Side-chain substitutions in a minibinder against a DUF1836 domain protein

The target was a DUF1836 domain-containing protein from Eubacteriales: MGDKKTGMAAWAAAAEGYALPAWEQLPGIPLYMDQVTMVTGEALALFERDEKQSLLTSSMVNNYVKNGVVEHPVHKKYMREHLVKLMMTSLLKQVLSIQDISVLFSGGETAEQLYAAFAAAQDSALHETAALLQDETDETQLRALALRLAAEANARRTVSERILMALSEDAESGSKERKSAEKSKKQSKSEA

The starting design was a 64-residue minibinder: SEIKYIEEAYNELVELAKKGLSTEELKDRFSTYIAIFSYFLKRNKDSPDYEEYKKKLEEFKKIQ

Modelled complex:
Amino acid sequence: MGDKKTGMAAWAAAAEGYALPAWEQLPGIPLYMDQVTMVTGEALALFERDEKQSLLTSSMVNNYVKNGVVEHPVHKKYMREHLVKLMMTSLLKQVLSIQDISVLFSGGETAEQLYAAFAAAQDSALHETAALLQDETDETQLRALALRLAAEANARRTVSERILMALSEDAESGSKERKSAEKSKKQSKSEA
Amino acid sequence: SEIKYIEEAYNELVELAKKGLSTEELKDRFSTYIAIFSYFLKRNKDSPDYEEYKKKLEEFKKIQ
Repeated sequence: MGDKKTGMAAWAAAAEGYALPAWEQLPGIPLYMDQVTMVTGEALALFERDEKQSLLTSSMVNNYVKNGVVEHPVHKKYMREHLVKLMMTSLLKQVLSIQDISVLFSGGETAEQLYAAFAAAQDSALHETAALLQDETDETQLRALALRLAAEANARRTVSERILMALSEDAESGSKERKSAEKSKKQSKSEA
Repeated sequence: SEIKYIEEAYNELVELAKKGLSTEELKDRFSTYIAIFSYFLKRNKDSPDYEEYKKKLEEFKKIQ
């Protein structure tokens, strides 16, 4: 238990000092795939369960592009816009489906705007949650804390999903209304 | 430490040169690595390895 508490305390201290890189701090020139995973690996290391399990691999990058969550690279190179969406997707896929992440990204905000909002929310939530570890040294209390945080995470995920479902349904309803209006217009023309 | 990334980049550039990648493509990758390592330097200014990393980065820049 002592060694485990020492490692947990070190992680908690790192978490309290952690911030996602600001948009302006990110490399300003386009990156090749291995460079993308190098930059994201450094940036997201705090969130990885262990050193051997990267949150973003080249295979995952290809999948996210194929699924349309992230735009295609240009001449095999990824810009800051790609980089921040890859970072956001890597973290969000732990709690949301790819389809829900796509809805989240489809609101008209730029990648920079989305990332600024995401980073602020993620950094704040991480700092508040990690601070709870400073007050707990007892194993029974730590188990209770872990249970509480897991339940709270599930509730927050559930509400987020409900919002994204509603936003997706509104988009589908608007599309069906346009198709219905077009069908009615064509029908009126043929009757005249 | 972040020094491992500089070593990995050097080894990758050597291997690509052996495979016949054009000088233009090698220069492009080299420039991009410098941007990444400058970014890592700024993010890790409080690291115990900061001065060694900075020295390694300056050595890396001279390869061209």

The site on the target comprised a helical face bearing Asp34, Gln35, Met38, Val39 and Glu42, an adjoining stretch from Ala19 to Tyr32, and Lys77. The binder covered it mainly with its second helix. Every structure and binding outcome here was computed, and none was measured. Each mutant was made from, and compared with, the best design so far, called the incumbent.

1. Arg29Lys+Phe40Ala changed an arginine lying against target Tyr32 and a ring covering target Met38, Val39 and Glu42. Predicted affinity went down. The binder shifted pose, with Lys29 meeting target Ile29 and Ala40 making no lasting contact. Losing the ring's nonpolar surface was a plausible cause, although the lysine may have contributed.

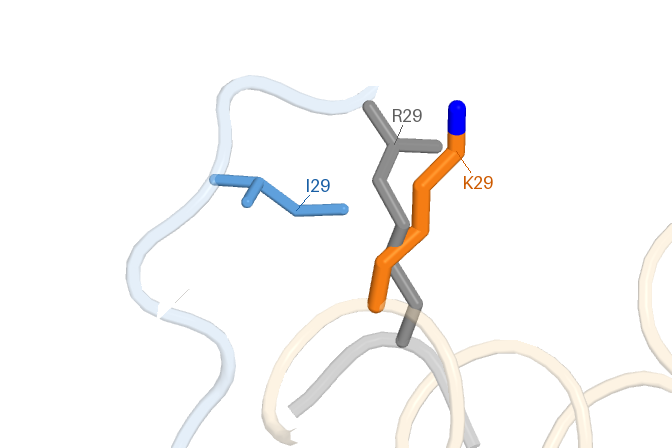
Arg29Lys near target Ile29, with the old binder laid onto the new pose; old side chains are gray, new ones orange and target residues blue. The close-ups each come from a single predicted structure, whose polar contacts are dashed; the description keeps to bonds found in a majority of the models.

2. Thr32Gly+Tyr33Trp altered neighbours that touched target Ile29, Leu31 and Gln35, and target Gln35 and Met38, respectively. The swap gave a stronger predicted binder, which became the incumbent. Gly32 only grazed the threonine's partners, while Trp33 kept the tyrosine's and added target Asp34. Binder Tyr39 gained a hydrogen bond to target Glu42, though hydrogen bonds from binder Asp28 and Asn44 disappeared. A broader ring beside a smaller neighbour may have seated the helix better.

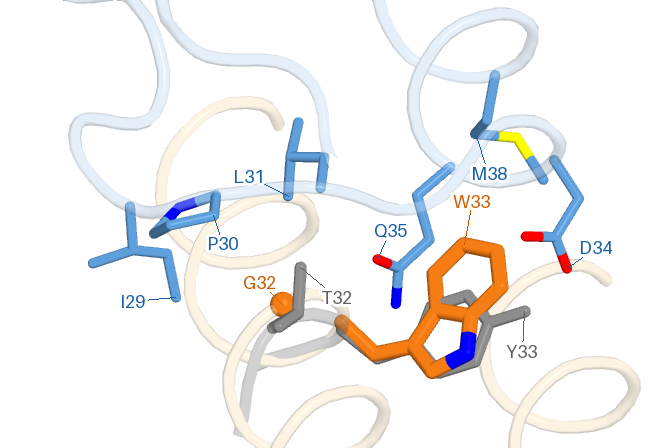
Thr32Gly+Tyr33Trp with target Ile29, Leu31, Asp34, Gln35 and Met38.

3. Tyr5Phe+Tyr39Phe removed two hydroxyls. Tyr5 had rested on target Met38, and Tyr39 on target Pro21, Gln25, Leu26, Pro27 and Glu42. Modelled binding was essentially unchanged, and the incumbent stayed. Phe5 still met Met38, while Phe39 exchanged Glu42 and its hydrogen bond for target Val39. The rings apparently mattered more than their hydroxyls.

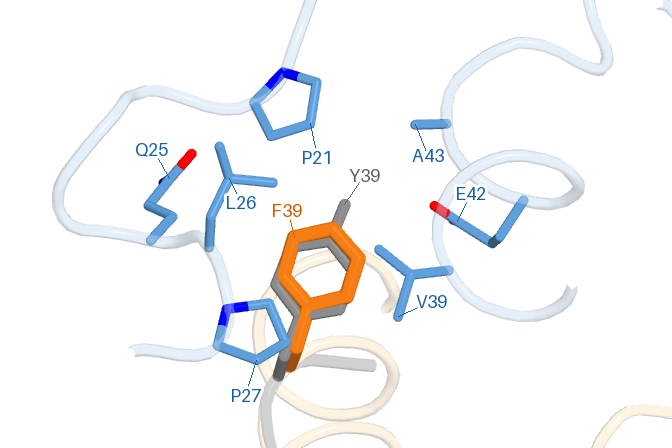
Tyr39Phe with target Pro21, Gln25, Leu26, Pro27, Val39 and Glu42.

4. Glu2Val+Glu25Leu+Tyr39Glu replaced a glutamate without steady contacts, another touching target Tyr32, and the ring among the target's prolines. With these in place, the binder was predicted to underperform the incumbent by far. Val2 found no partner, Leu25 only brushed Tyr32, and Glu39 retained just target Gln25. A carboxylate probably suited this largely nonpolar patch poorly, particularly near target Glu42.

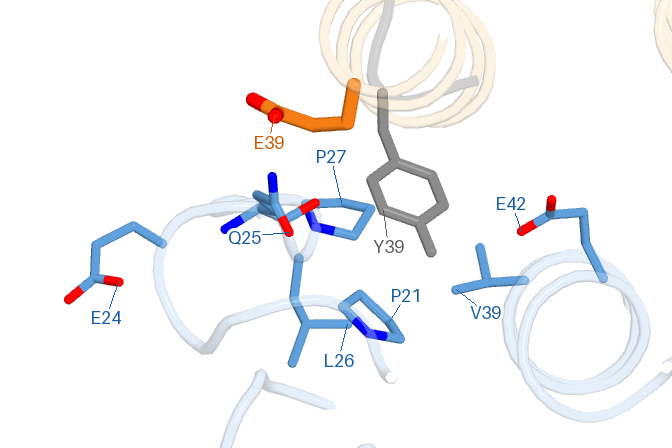
Tyr39Glu with target Pro21, Gln25, Leu26, Pro27 and Glu42.

5. Glu2Pro+Ile36Phe+Phe40Tyr changed the same free glutamate, an isoleucine on target Leu31, Gln35 and Val39, and the ring on target Met38, Val39 and Glu42. The result was a large predicted regression. Pro2 made no contact, Phe36 met only Met38 and Val39, and Tyr40 only Glu42. The extra bulk may have crowded the centre of the interface.

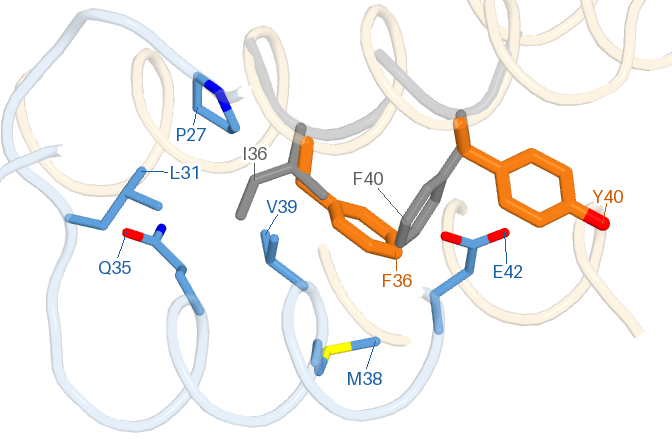
Ile36Phe+Phe40Tyr with target Leu31, Gln35, Met38, Val39 and Glu42.

6. Glu12Asp+Glu25Arg+Arg29Met+Ala35Gly involved four positions. Glu12 had sat near the like charge of target Asp34, Glu25 on target Tyr32, and Ala35 on target Ile29. Arg29 had touched Tyr32, formed a salt bridge with Asp34 and made a backbone hydrogen bond with target Gln35. Computed affinity fell. Asp12 and Arg25 lacked partners, and Gly35 scarcely reached the target. Met29 kept the arginine's contacts except the salt bridge, whose loss may have compounded the thinner packing.

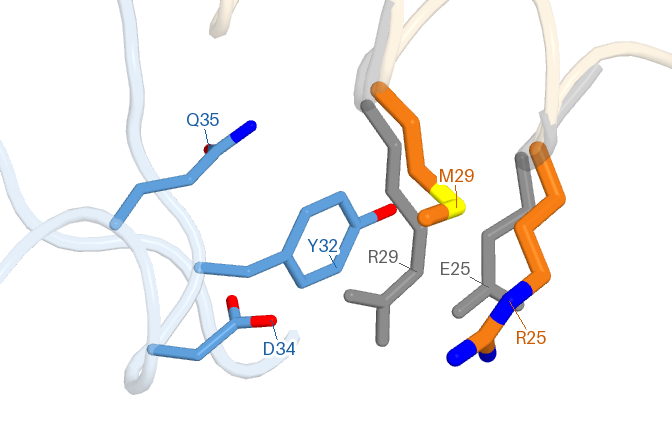
Glu25Arg+Arg29Met with target Tyr32, Asp34 and Gln35.

7. Glu25Leu+Ala35Val+Ile36Val changed residues lying on target Tyr32, on target Ile29, and on target Leu31, Gln35 and Val39, respectively. The mutant was expected to bind much like the incumbent, which was retained. Leu25 loosened from Tyr32, Val35 added target Pro27, and Val36 gave up Gln35. Small gains and losses in packing may have cancelled.

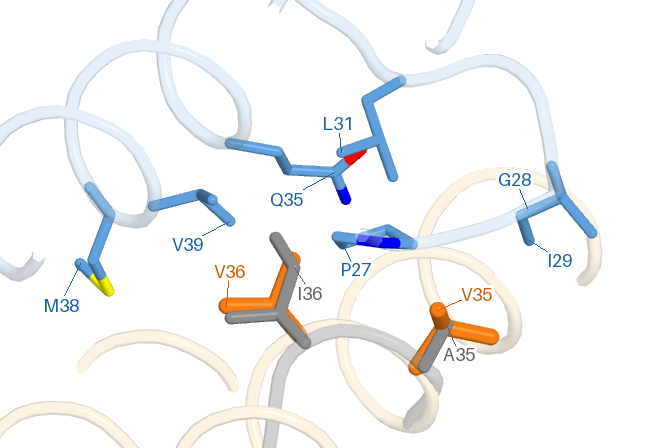
Ala35Val+Ile36Val with target Pro27, Ile29, Leu31, Gln35 and Val39.

8. Tyr5Phe+Ser31Ala altered the ring on target Met38 and a serine that just reached target Ile29. Predicted binding remained about the same, and neither substitution was kept. Both new residues reproduced the old contacts, suggesting that neither hydroxyl did much at the interface.

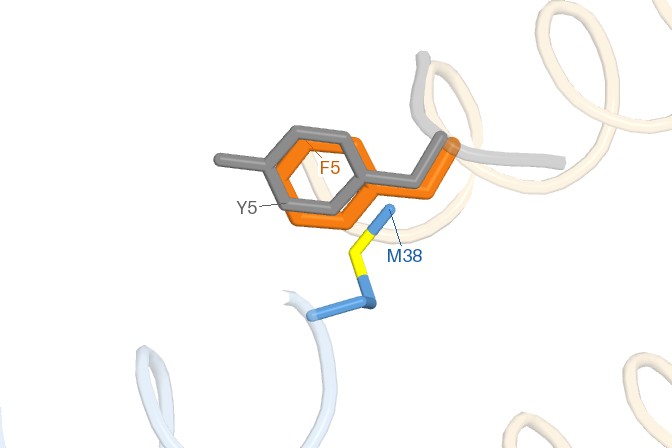
Tyr5Phe with target Met38.

9. Arg29Tyr+Tyr39Phe+Arg43Tyr changed the ring near the target's prolines and two arginines. Arg29 had bridged to target Asp34. Arg43 had lain on target Pro21, hydrogen-bonded to the backbone of target Ala19 and paired with target Glu42. This mutant fell far short of the incumbent in the predictions, and no reliable pose emerged. Since Phe39 had been tolerated in mutant 3, suspicion fell on the loss of the arginines from an acidic site.

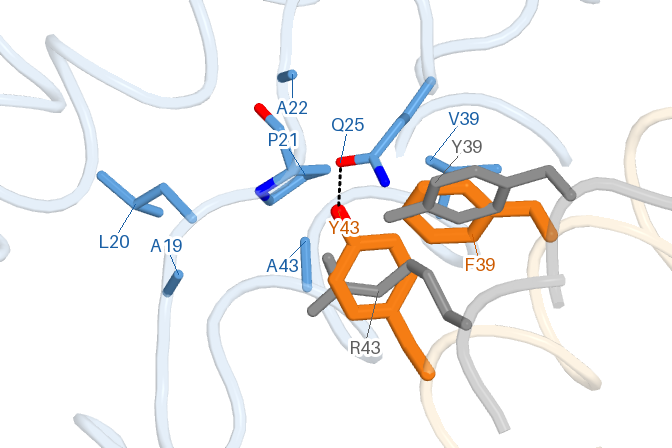
Tyr39Phe+Arg43Tyr with target Ala19, Pro21, Gln25 and Val39.

10. Gly32Tyr+Phe40Asn+Arg43Val replaced the glycine skimming target Ile29, Leu31 and Gln35, the ring on target Met38, and the arginine paired with target Glu42. Modelled binding regressed severely. The binder could not be placed with confidence, so no new contacts could be assigned. Crowding at binder position 32, lost nonpolar surface and lost charge were all possible causes.

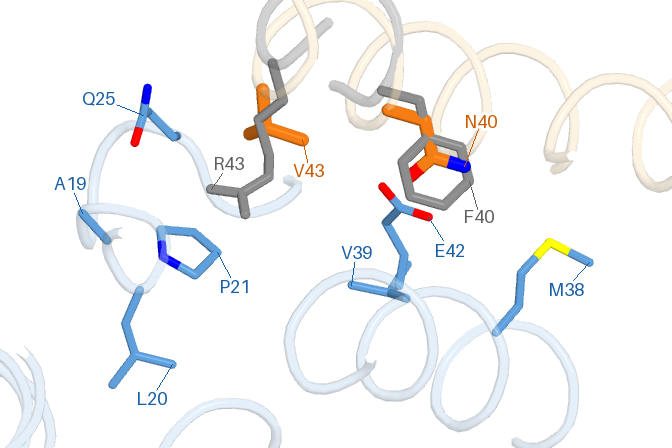
Phe40Asn+Arg43Val with target Ala19, Pro21, Met38, Val39 and Glu42.

11. Gly32Thr+Phe40Arg+Arg43Leu changed the same three residues, which faced target Leu31, Met38 and Glu42 among others. Predicted affinity dropped steeply, and the pose was uncertain. Threonine had been accommodated in the starting design, so the likelier faults were a charge over target Met38 and Val39 and a leucine unable to make the polar contacts of Arg43.

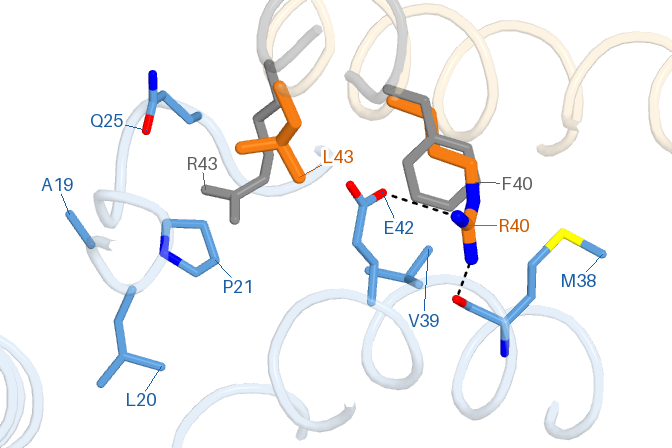
Phe40Arg+Arg43Leu with target Ala19, Pro21, Met38, Val39 and Glu42.

12. Glu2Met+Glu12His+Ala35Leu+Arg43Tyr replaced the free glutamate, the one near target Asp34, the alanine on target Ile29, and the arginine linking target Ala19 and Glu42. The mutant emerged as a much weaker predicted binder. Met2 reached Glu42, His12 hydrogen-bonded to Asp34, and Leu35 stayed on Ile29. However, Tyr43 touched only target Gln25, and binder Tyr39 lost target Pro21 and its bond to Glu42. The gains apparently could not offset the disruption around Pro21.

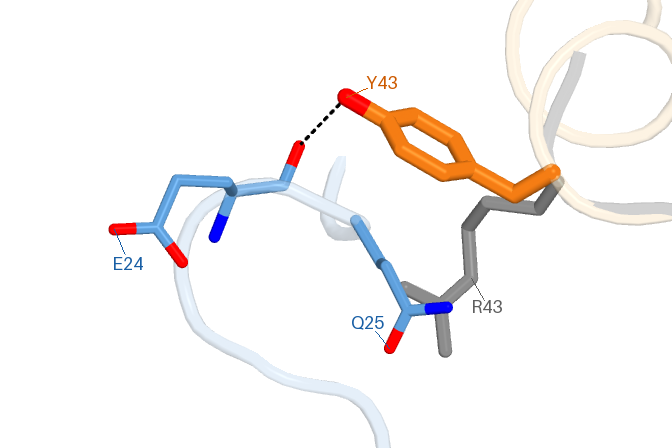
Arg43Tyr with target Glu24 and Gln25, the old binder laid onto the new pose.

13. Arg29Ile+Gly32Ser+Phe40Met+Asn44Leu altered the arginine paired with target Asp34, the glycine near target Leu31, the ring on target Met38, and a loop residue grazing target Glu42. Computed binding deteriorated sharply, leaving no trustworthy pose. No contacts were available to explain this, although methionine had at least preserved the nonpolar character of position 40.

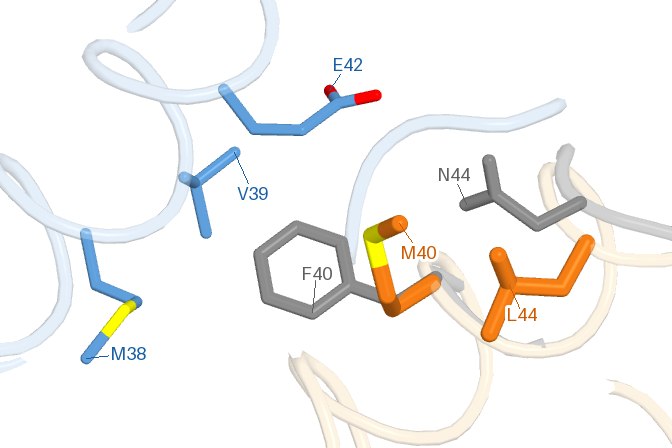
Phe40Met+Asn44Leu with target Met38, Val39 and Glu42, the mutant laid onto the earlier pose.

14. Glu12Lys+Ile36Asp+Tyr39Asn changed the glutamate near target Asp34, the isoleucine on target Leu31 and Val39, and the ring on target Pro21 and Pro27. With these substitutions the binder was predicted to trail the incumbent badly, and its position was unresolved. Lys12 might have complemented Asp34, but two short polar residues were probably poor partners for the nonpolar centre.

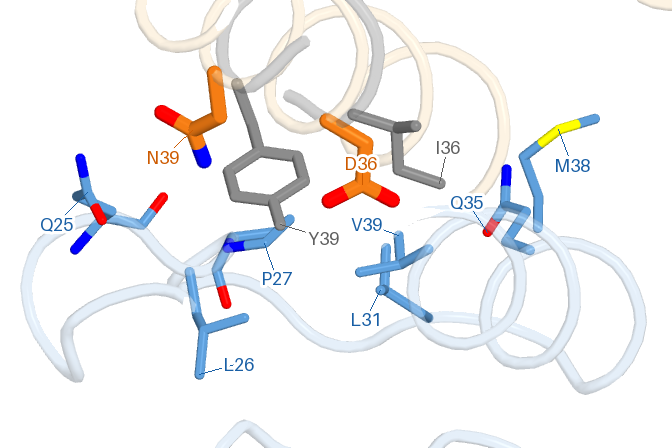
Ile36Asp+Tyr39Asn with target Leu26, Pro27, Leu31, Met38 and Val39, the mutant laid onto the earlier pose.

15. Gly32Val+Tyr39Ser+Arg43Met replaced the glycine near target Leu31 and both residues lying on target Pro21. The prediction was a major step back, with no dependable pose. Serine could hardly fill the ring's space, nor methionine form a salt bridge, and either may have loosened this end of the interface.

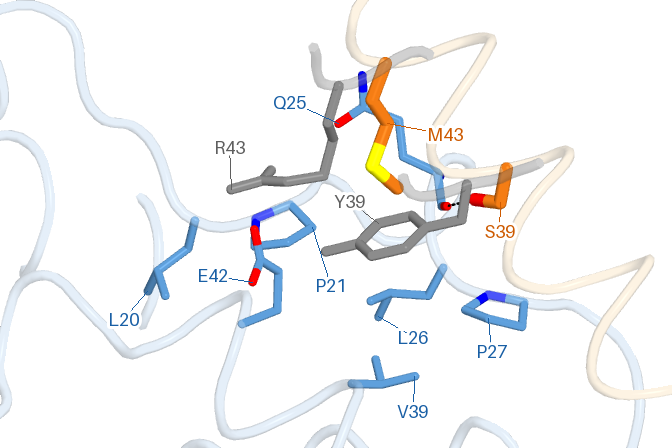
Tyr39Ser+Arg43Met with target Pro21, Gln25, Leu26, Pro27 and Glu42.

16. Lys27Arg+Ile36Val+Tyr39Phe changed a lysine without steady contacts, the isoleucine on target Leu31, Gln35 and Val39, and the tyrosine hydrogen-bonded to target Glu42. Predicted affinity rose, and this mutant became the incumbent. Arg27 had no partner, Val36 kept the isoleucine's contacts, and Phe39 added target Val39 while losing the hydrogen bond. Binder Arg29 lost its salt bridge. Val36 and Phe39 had each appeared in neutral mutants, so they may have fitted better together, but the contacts did not clearly explain the gain.

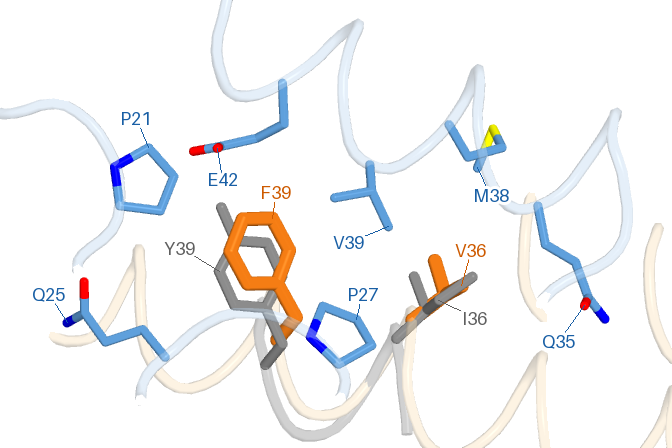
Ile36Val+Tyr39Phe with target Pro21, Pro27, Gln35, Val39 and Glu42.

17. Asp28Thr+Arg29Glu+Phe39Val replaced an aspartate paired with target Lys77, the arginine on target Tyr32 and Gln35, and the ring among the target's prolines. The mutant was modelled as a far weaker binder, and its pose changed. Thr28 had no partner, Glu29 met target Ile29, and the new valine touched only target Val39 and Glu42. The lost salt bridge, possible repulsion from target Asp34 and the vacated proline patch could each have contributed.

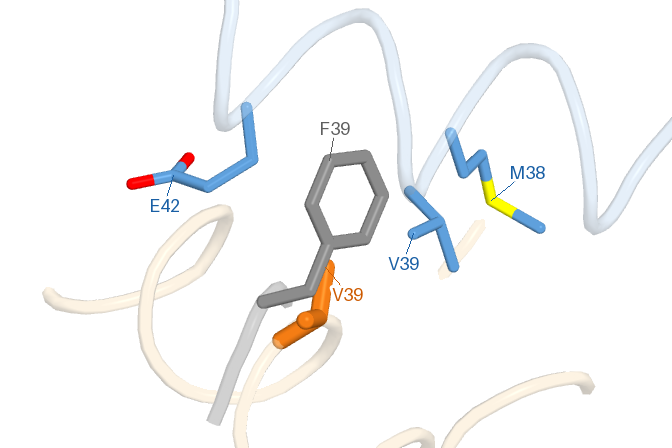
Phe39Val with target Met38, Val39 and Glu42, the old binder laid onto the new pose.

18. Tyr5Phe+Ser31Ala+Phe40Ile+Ile63Asn altered the ring on target Met38, the serine near target Ile29, the ring on target Met38 and Glu42, and a third-helix residue without target contacts. Predicted binding improved, and all four were kept. The new residues preserved the old contacts. Binder Phe37 reached Met38 and binder Asn44 hydrogen-bonded to Glu42, while binder Arg43 let go of Glu42. The first two substitutions had been neutral in mutant 8, so a closer fit by the compact Ile40 was plausible, though Asn63 could not be excluded.

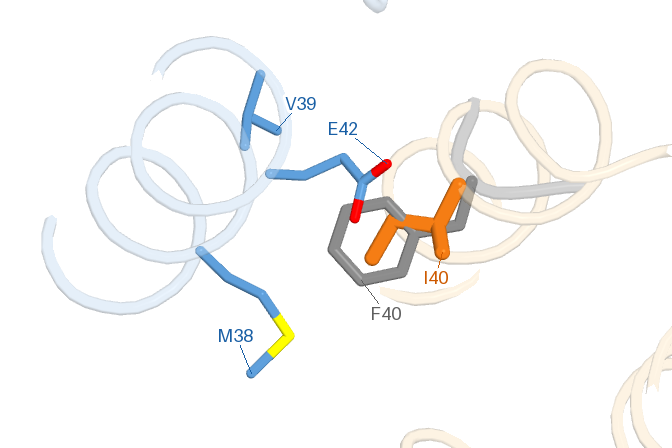
Phe40Ile with target Met38, Val39 and Glu42.

The best design overall was mutant 18, which also carried the substitutions of mutants 2 and 16. It had a confidently modelled interface and was predicted to bind far better than the starting design: SEIKFIEEAYNELVELAKKGLSTEELRDRFAGWIAVFSFILKRNKDSPDYEEYKKKLEEFKKNQ

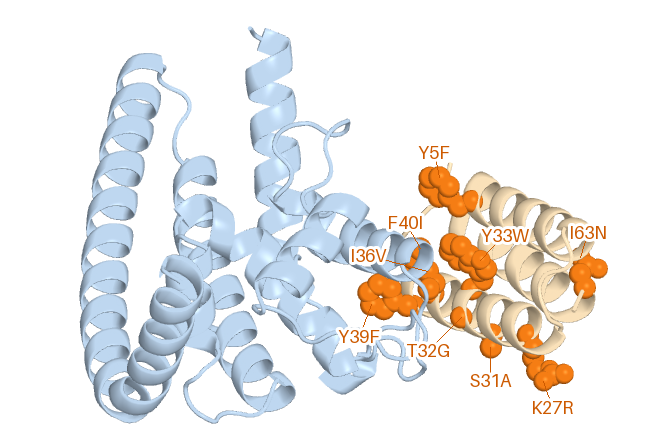
The final complex, with the target pale blue, the binder pale orange and side chains that differ from the start as orange spheres.

The predictions favored a nonpolar centre on the binder's second helix. Position 39 called for an aromatic ring against target Pro21, Leu26 and Pro27. Compact branched residues, Val36 and Ile40, suited the surface of target Leu31, Met38 and Val39, with Phe5 and Phe37 also covering Met38. Trp33, paired with Gly32, spanned target Asp34, Gln35 and Met38.

Around this centre they favored complementary polar groups: binder Asp28 facing target Lys77, Arg29 facing target Asp34 and Gln35, Arg43 reaching the backbone of target Ala19, and Asn44 meeting target Glu42. The changes to avoid were small or polar residues at 39, charge at 36 or 40, added bulk at 32 or 36, and replacement of Arg29 or Arg43. Because substitutions always came in groups, these preferences were inferred from patterns across the mutants.